User: What is the target, and where does the binder sit on it?

Model: The target is LolB, an outer-membrane lipoprotein from Burkholderiales. The modelled site spans several strands, nearby loops and a short stretch of helix.

User: The binder is a 63-residue minibinder.

Target sequence: MLSASLLGGCASVGQKAPVGAETLSGKLSVRVDASTNAPARSESGNFELKGTPDEGQLNLSSPLGTVLAQARWSGQRAWLTTSQGEIAYPDLDTLTQEMLGERLPVAALFDWLRGRPWPGAASQANAAPARPGFQQLGWSVDLARFSEGWITAQRAQPPTVTVRARVDAP

Starting binder: SGYFFLRLYFEASGKAPLYREYRRRARERDPDPSALDLLDEVADALPPAEVAAQRSFIREFED

Predicted starting complex, target first:
Amino acid sequence: MLSASLLGGCASVGQKAPVGAETLSGKLSVRVDASTNAPARSESGNFELKGTPDEGQLNLSSPLGTVLAQARWSGQRAWLTTSQGEIAYPDLDTLTQEMLGERLPVAALFDWLRGRPWPGAASQANAAPARPGFQQLGWSVDLARFSEGWITAQRAQPPTVTVRARVDAP
Amino acid sequence: SGYFFLRLYFEASGKAPLYREYRRRARERDPDPSALDLLDEVADALPPAEVAAQRSFIREFED
């Protein structure tokens, strides 16, 4: 649970870092089930997510810290920087399609990783006896272990994509 | 697609042919490999410390 989510993403000058200095970081795993066009795949690494859904940065590195990719966006544009150079994309969703073979709702991850639905789309909270969480954008977000820093998001529409994250404590 | 982090690692290391070989092998294997099976397929091509870190990381996600 990050203080920034409780404060709506703003920080005051002084004892708190400026808004642009706030960071969500941790471990991330993405699995995509096999389909007729591609084998099953599962990748994991460290992530660092900065900024806001409208302007921000996602850094990906190996578990030992080798920098693999930096995604940056501002407005409706996105850029991916790797060892091979920089490529521009029309938006973050297109960037994730190229990187991972499946679109991920990165803008929503800012809120999902803080344990809440993204305000930019309708959501439906899970009702007992279902596990704590919600449905949004065609994903099921499981918050049963959120107090331990775990979030799981799964898109059931084939091919099933499962994103698991362990968010670092501040 | 497939092996995204591995692709980036091999590109950064100048080892693009290894990525292509491992991607080719992926199309021939059982369609439902575990994450540890996937790591074992490429372990020889990674530094041992990286393999150990990735194995530990994968185990954190196991239920």
């Amino acid at each position: 649970m990050l203080s920034a989510s409780l404060l709506g993403g703003c920080a005051s000058v002084g004892q708190k870092a400026p808004v642009g200095a706030e960071t969500l970081s941790g471990k991330l795993s993405v699995r995509v089930d096999a389909s007729t066009n591609a084998p099953a795949r599962s990748e994991s690494g460290n992530f660092e997510l900065k900024g806001t859904p409208d302007e921000g940065q996602l850094n990906l590195s190996s578990p030992l810290g080798t920098v693999l990719a930096q995604a940056r966006w501002s407005g409706q544009r996105a850029w991916l920087t790797t060892s091979q150079g920089e490529i521009a994309y029309p938006d973050l969703d297109t960037l994730t399609q190229e990187m991972l073979g499946e679109r991920l709702p990165v803008a929503a991850l800012f809120d999902w990783l803080r344990g809440r639905p993204w305000p930019g789309a309708a959501s439906q909270a899970n009702a007992a006896p279902a596990r704590p969480g919600f449905q949004q954008l065609g994903w099921s977000v499981d918050l049963a272990r959120f107090s331990e820093g775990w979030i799981t998001a799964q898109r059931a529409q084939p091919p099933t994509v499962t994103v698991r994250a362990r968010v670092d404590a501040p | 697609s497939g092996y995204f982090f591995l692709r980036l690692y091999f590109e950064a290391s100048g080892k693009a042919p290894l990525y292509r070989e491992y991607r080719r092998r992926a199309r021939e294997r059982d369609p439902d490999p575990s994450a540890l099976d996937l790591l074992d397929e490429v372990a020889d091509a990674l530094p041992p410390a990286e393999v150990a870190a990735q194995r530990s990381f994968i185990r954190e996600f196991e239920d």

How should I read the trials?

Model: Each makes one swap in the current lead, the best binder so far, and is compared with it. Structures and outcomes alike are computed predictions, so experiments might show something different.

User: Binder F57, in helix 4, rests against target K27, S44, G45 and P63. If we make F57M, do we lose affinity?

Model: No, we are predicted to gain it, and F57M joins the current lead. Methionine keeps the same neighbours, while binder A53 gains target P63 and binder F4 trades target M99 for V30. A flexible side chain may let the helix settle better.

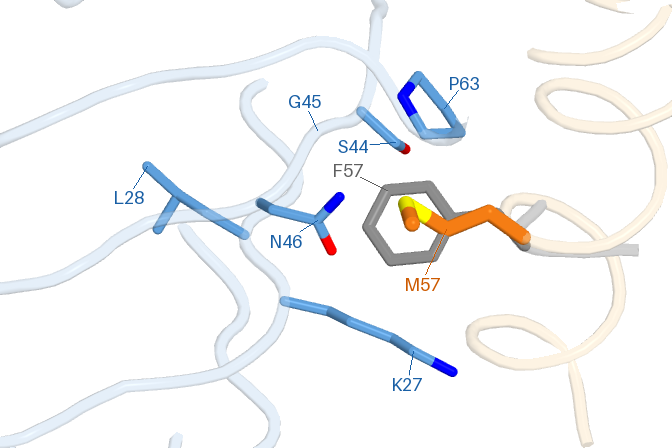
F57M, with the old side chain gray, the new one orange, and target residues including K27, S44, G45 and P63 blue. The close-ups each come from a single predicted structure, whose polar contacts are dashed; only those that persist from model to model count as bonds in the text.

User: Binder F4, in helix 1, touches target V30, V32, R41, E43, L100 and G101. Does F4L gain or lose affinity?

Model: Neither; predicted affinity is conserved, and F4 stays. Leucine touches target M99 and L100 and makes a backbone hydrogen bond to E43, while binder A12 loses its bond to target S83. The gains and losses may cancel.

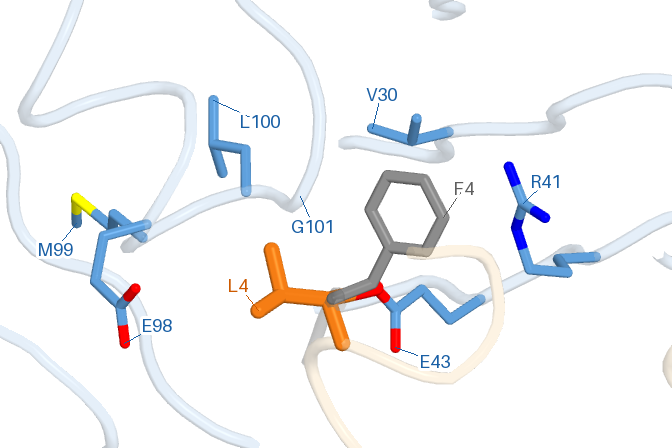
F4L beside target V30, E43, M99 and L100.

User: Binder F61, in helix 4, contacts target K27, L28, S29, S44, W150, R164 and A165, with a backbone hydrogen bond to R164. After F61V, how well does it bind?

Model: Less well, by prediction, so F61 stays. The variant cannot be placed reliably. Valine is probably too small to cover this broad patch.

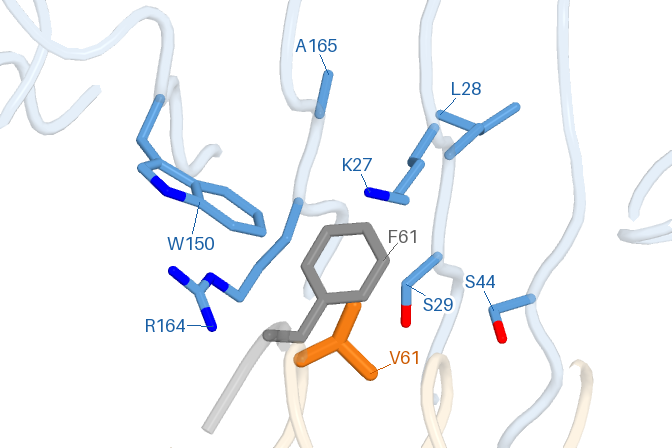
F61V beside target K27, S29, W150 and R164.

User: Binder D32, in a loop, forms a salt bridge with target R31. What is your best estimate of whether D32Q strengthens, weakens or preserves binding?

Model: It weakens it greatly, by this estimate, so D32 stays. No dependable bound arrangement emerges. Neutral glutamine cannot form the salt bridge, which may explain the loss.

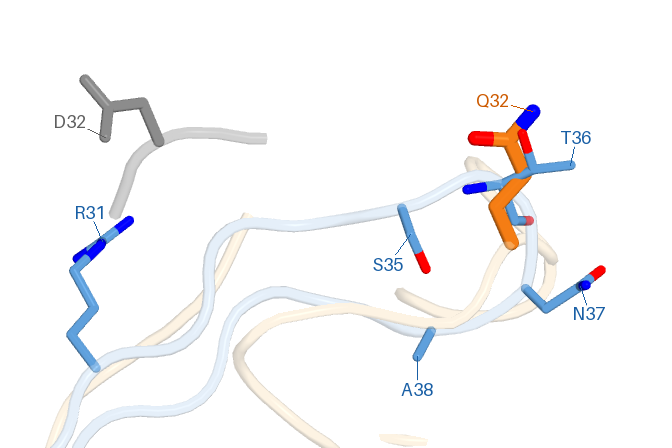
D32Q overlaid on the earlier design's pose, near target R31.

User: Can you help me understand how F61W, on the patch around target K27 and W150, affects recognition?

Model: Predicted recognition suffers, and F61 stays. Tryptophan keeps most contacts but loses target S44 and A165, while binder F4 regains target M99. With valine also worse, the patch seems to prefer phenylalanine's particular size and shape.

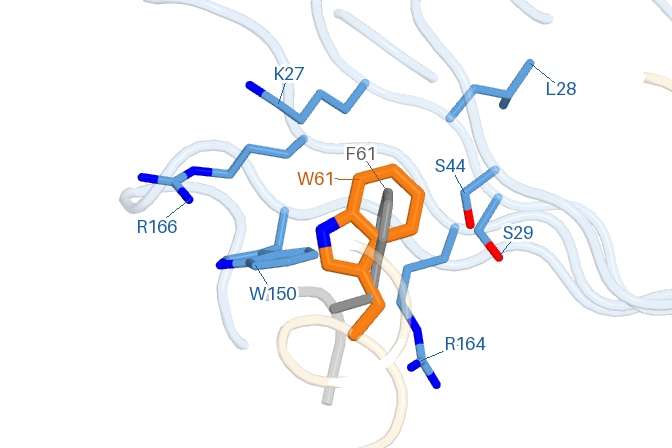
F61W beside target K27, S44, W150 and R164.

User: Binder E60, in helix 4, touches target K27 and W150 and forms salt bridges with K27 and R166. Predict the consequence of E60L for target engagement.

Model: No real change is expected, so E60 stays. Leucine loses both bridges but still touches target K27 and W150, and binder F4 shifts from target V30 to M99. Nonpolar contact may make up for the lost charge pairs.

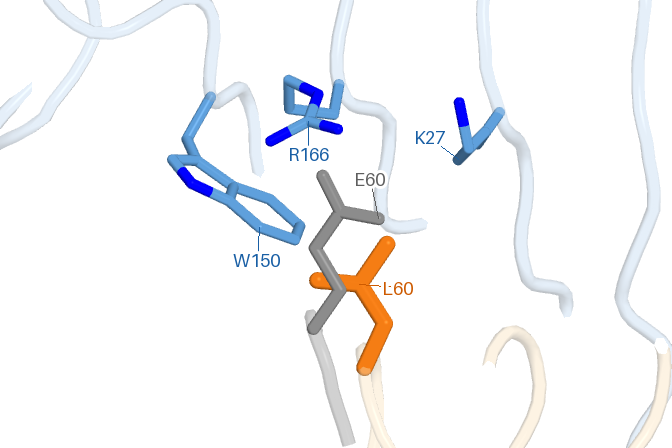
E60L beside target K27, W150 and R166.

User: Binder L38, in helix 3, lies against target R41 and S42. If we make L38Q, do we lose affinity?

Model: Yes, predicted affinity falls sharply, and L38 stays. The variant's placement is uncertain. A polar amide may be a poor substitute for leucine's packing, against the target or within the binder.

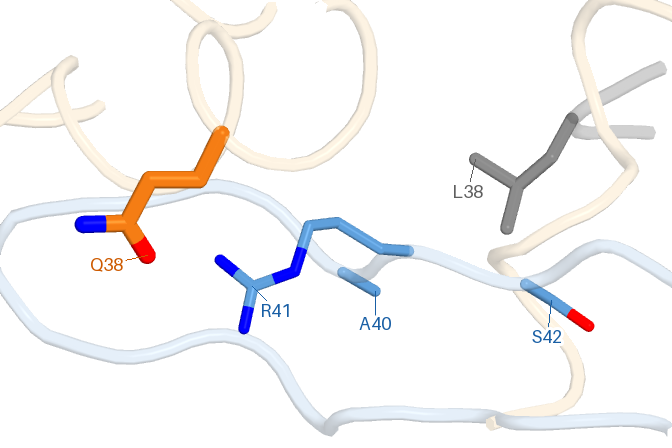
L38Q overlaid on the earlier design's pose, near target A40, R41 and S42.

User: At that same spot by target R41 and S42, explain whether L38K gains or loses affinity.

Model: It loses predicted affinity, though less severely than L38Q, and is dropped. Again there is no trustworthy pose. Both results suggest a need for a nonpolar side chain, which lysine's long hydrocarbon stem may partly meet.

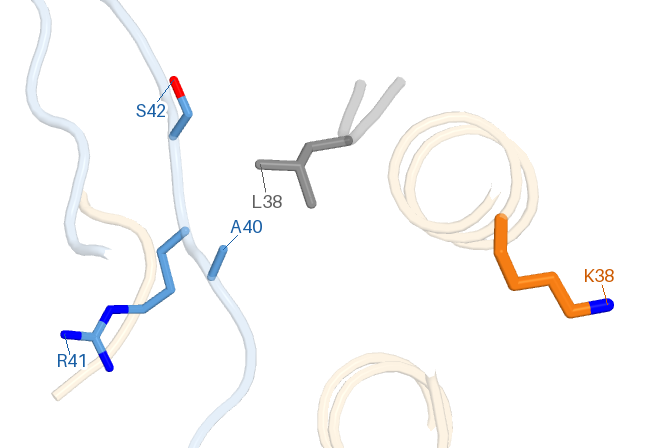
L38K overlaid on the earlier design's pose, near target A40, R41 and S42.

User: F61N replaces the binder's ring against target K27, W150 and R164. How well does it bind afterwards?

Model: Less well than before, the prediction says, so F61 stays. The new contacts cannot be assigned with confidence. Small, polar asparagine probably cannot replace the ring's broad nonpolar face.

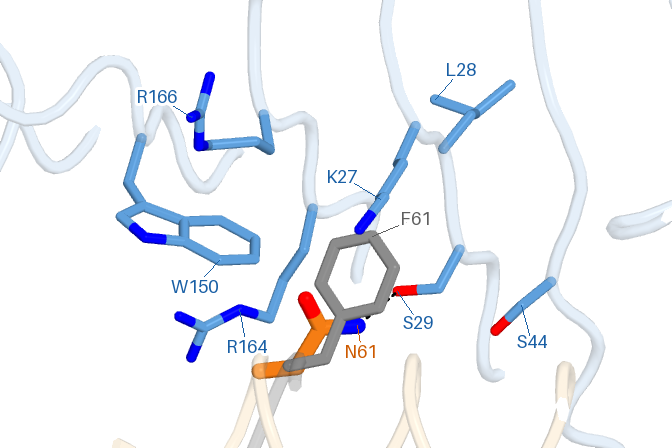
F61N beside target K27, S29, W150 and R164.

User: Binder E11, in helix 1, touches target Q84 and makes a backbone hydrogen bond to S83. Would you estimate that E11Q strengthens, weakens or preserves binding?

Model: It preserves it, by this estimate, and E11 stays. Glutamine only grazes target Q84 and the bond is gone, suggesting that these contacts contribute little.

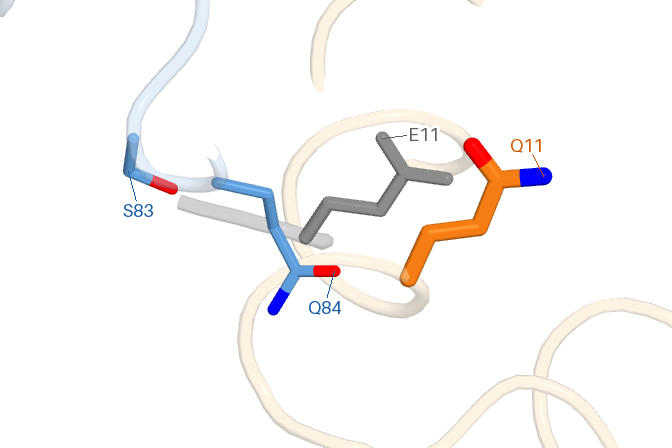
E11Q beside target S83 and Q84.

User: Binder Q54, in helix 4, touches target P63 and hydrogen-bonds to the backbone of S44. I wonder how Q54W affects recognition.

Model: Predicted recognition improves greatly, and Q54W joins F57M in the current lead. Tryptophan keeps both interactions and adds target S62, although binder E60 stops packing against target K27. The indole probably suits this spot because it can donate a hydrogen bond while laying a broad ring against the proline loop.

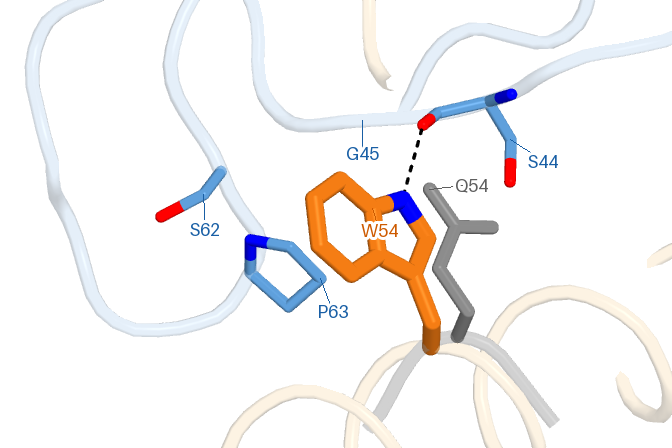
Q54W beside target S44, G45, S62 and P63.

User: Binder Y3, in the loop before helix 1, leans on target R41. What do you predict Y3N does to engagement?

Model: Probably no change, by prediction, so Y3 stays. Asparagine touches target E43 instead, while binder F4 loses its packing there. The tyrosine ring seems dispensable.

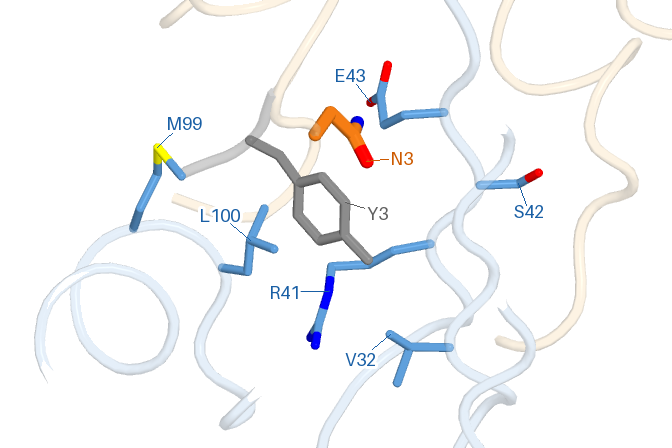
Y3N beside target R41, S42 and E43.

User: Binder R23, in helix 2, just brushes target R41. After R23K, how well does it bind?

Model: It is expected to bind about as well, and R23 stays. Lysine has no lasting target contact. Keeping the charge at such a peripheral position probably disturbs little.

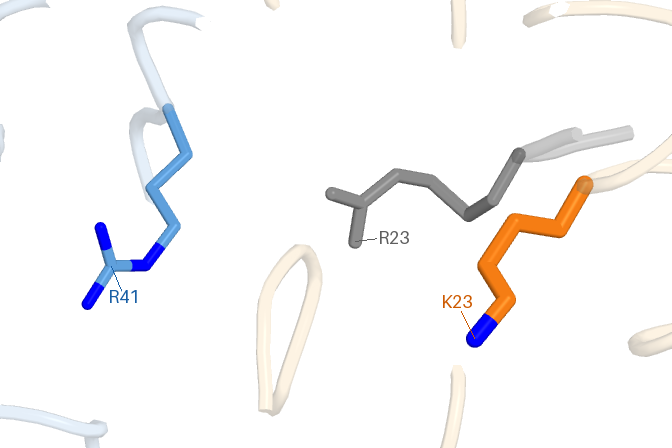
R23K near target R41.

User: Binder F4 now rests against target E43, M99 and L100. By your best estimate, does F4R strengthen, weaken or preserve binding?

Model: It strengthens predicted binding, so F4R joins the current lead. Arginine forms a salt bridge with target E98, hydrogen-bonds to that residue's backbone and lies along E98 through G101, while its own backbone bonds to target E43. Binder F5 gains target L100, and binder E11 bonds to target S83. The E98 interactions probably outweigh repulsion from nearby target R41.

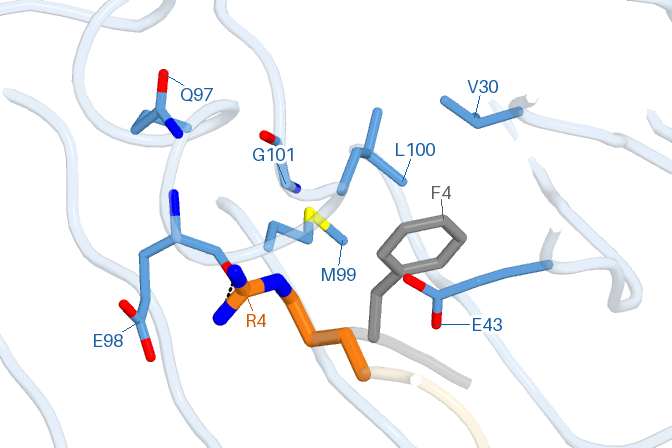
F4R beside target E43, E98, M99, L100 and G101.

User: Binder R4 pairs with target E98. If we make R4L, do we lose affinity?

Model: Yes, modelled affinity falls, and R4 stays. Leucine keeps the bond to target E43 and touches target L60, M99 and L100, but loses E98. Binder F5 also loses target L100, and binder E11 loses target S83 and Q84. Since leucine earlier matched phenylalanine, arginine's advantage probably lies in its polar tip.

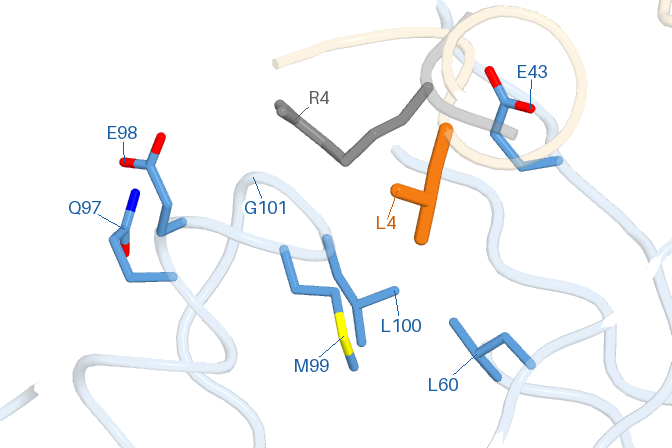
R4L beside target E43, L60, E98, M99 and L100.

User: Binder A35, in helix 3, scarcely reaches target S42. Does A35I gain or lose affinity against the current lead?

Model: Neither; computed affinity is conserved, and A35 stays. Isoleucine still only skims target S42, and binder R4 loses target L100. The added bulk apparently finds little to grip.

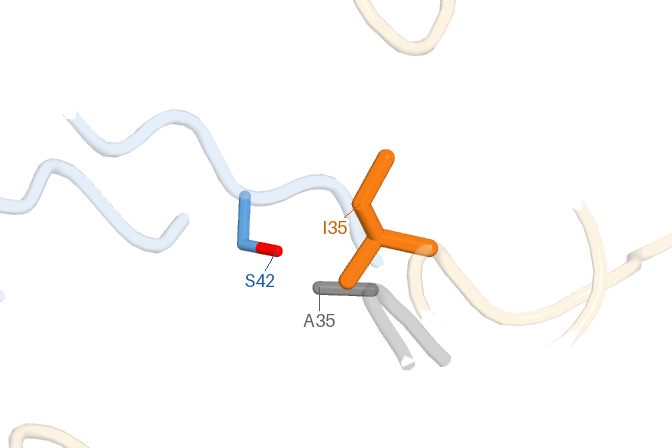
A35I near target S42.

User: Which design is best overall?

Model: F4R+Q54W+F57M is predicted to bind far better than the start, with a confidently modelled interface.

Final binder: SGYRFLRLYFEASGKAPLYREYRRRARERDPDPSALDLLDEVADALPPAEVAAWRSMIREFED

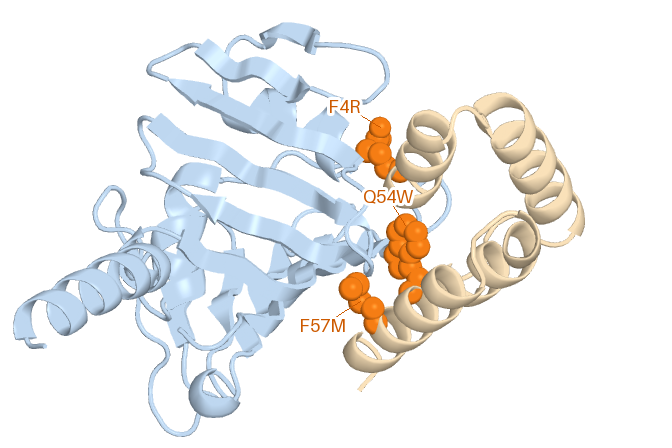
The final complex, with the target pale blue, the binder pale orange and the side chains of F4R+Q54W+F57M as orange spheres.

User: What does this target want from a binder?

Model: The predictions favor an interface carried by binder helices 1 and 4. In helix 1, they favor arginine over phenylalanine or leucine at position 4, where it reaches target E98. In helix 4, they favor tryptophan at 54 against target S62 and P63, flexible methionine at 57 by target S44 and G45, and phenylalanine at 61 on the patch around target W150. Binder F5, L8, Y9 and E50 also make contacts, but no swap tests them.

They disfavor valine, asparagine or tryptophan at binder position 61, glutamine or lysine in place of L38, and glutamine in place of acidic D32. Those last two positions may matter for reasons the contacts miss, since the final model shows neither L38 at the interface nor D32's salt bridge. The swaps tried at binder positions 3, 11, 23, 35 and 60 make little predicted difference.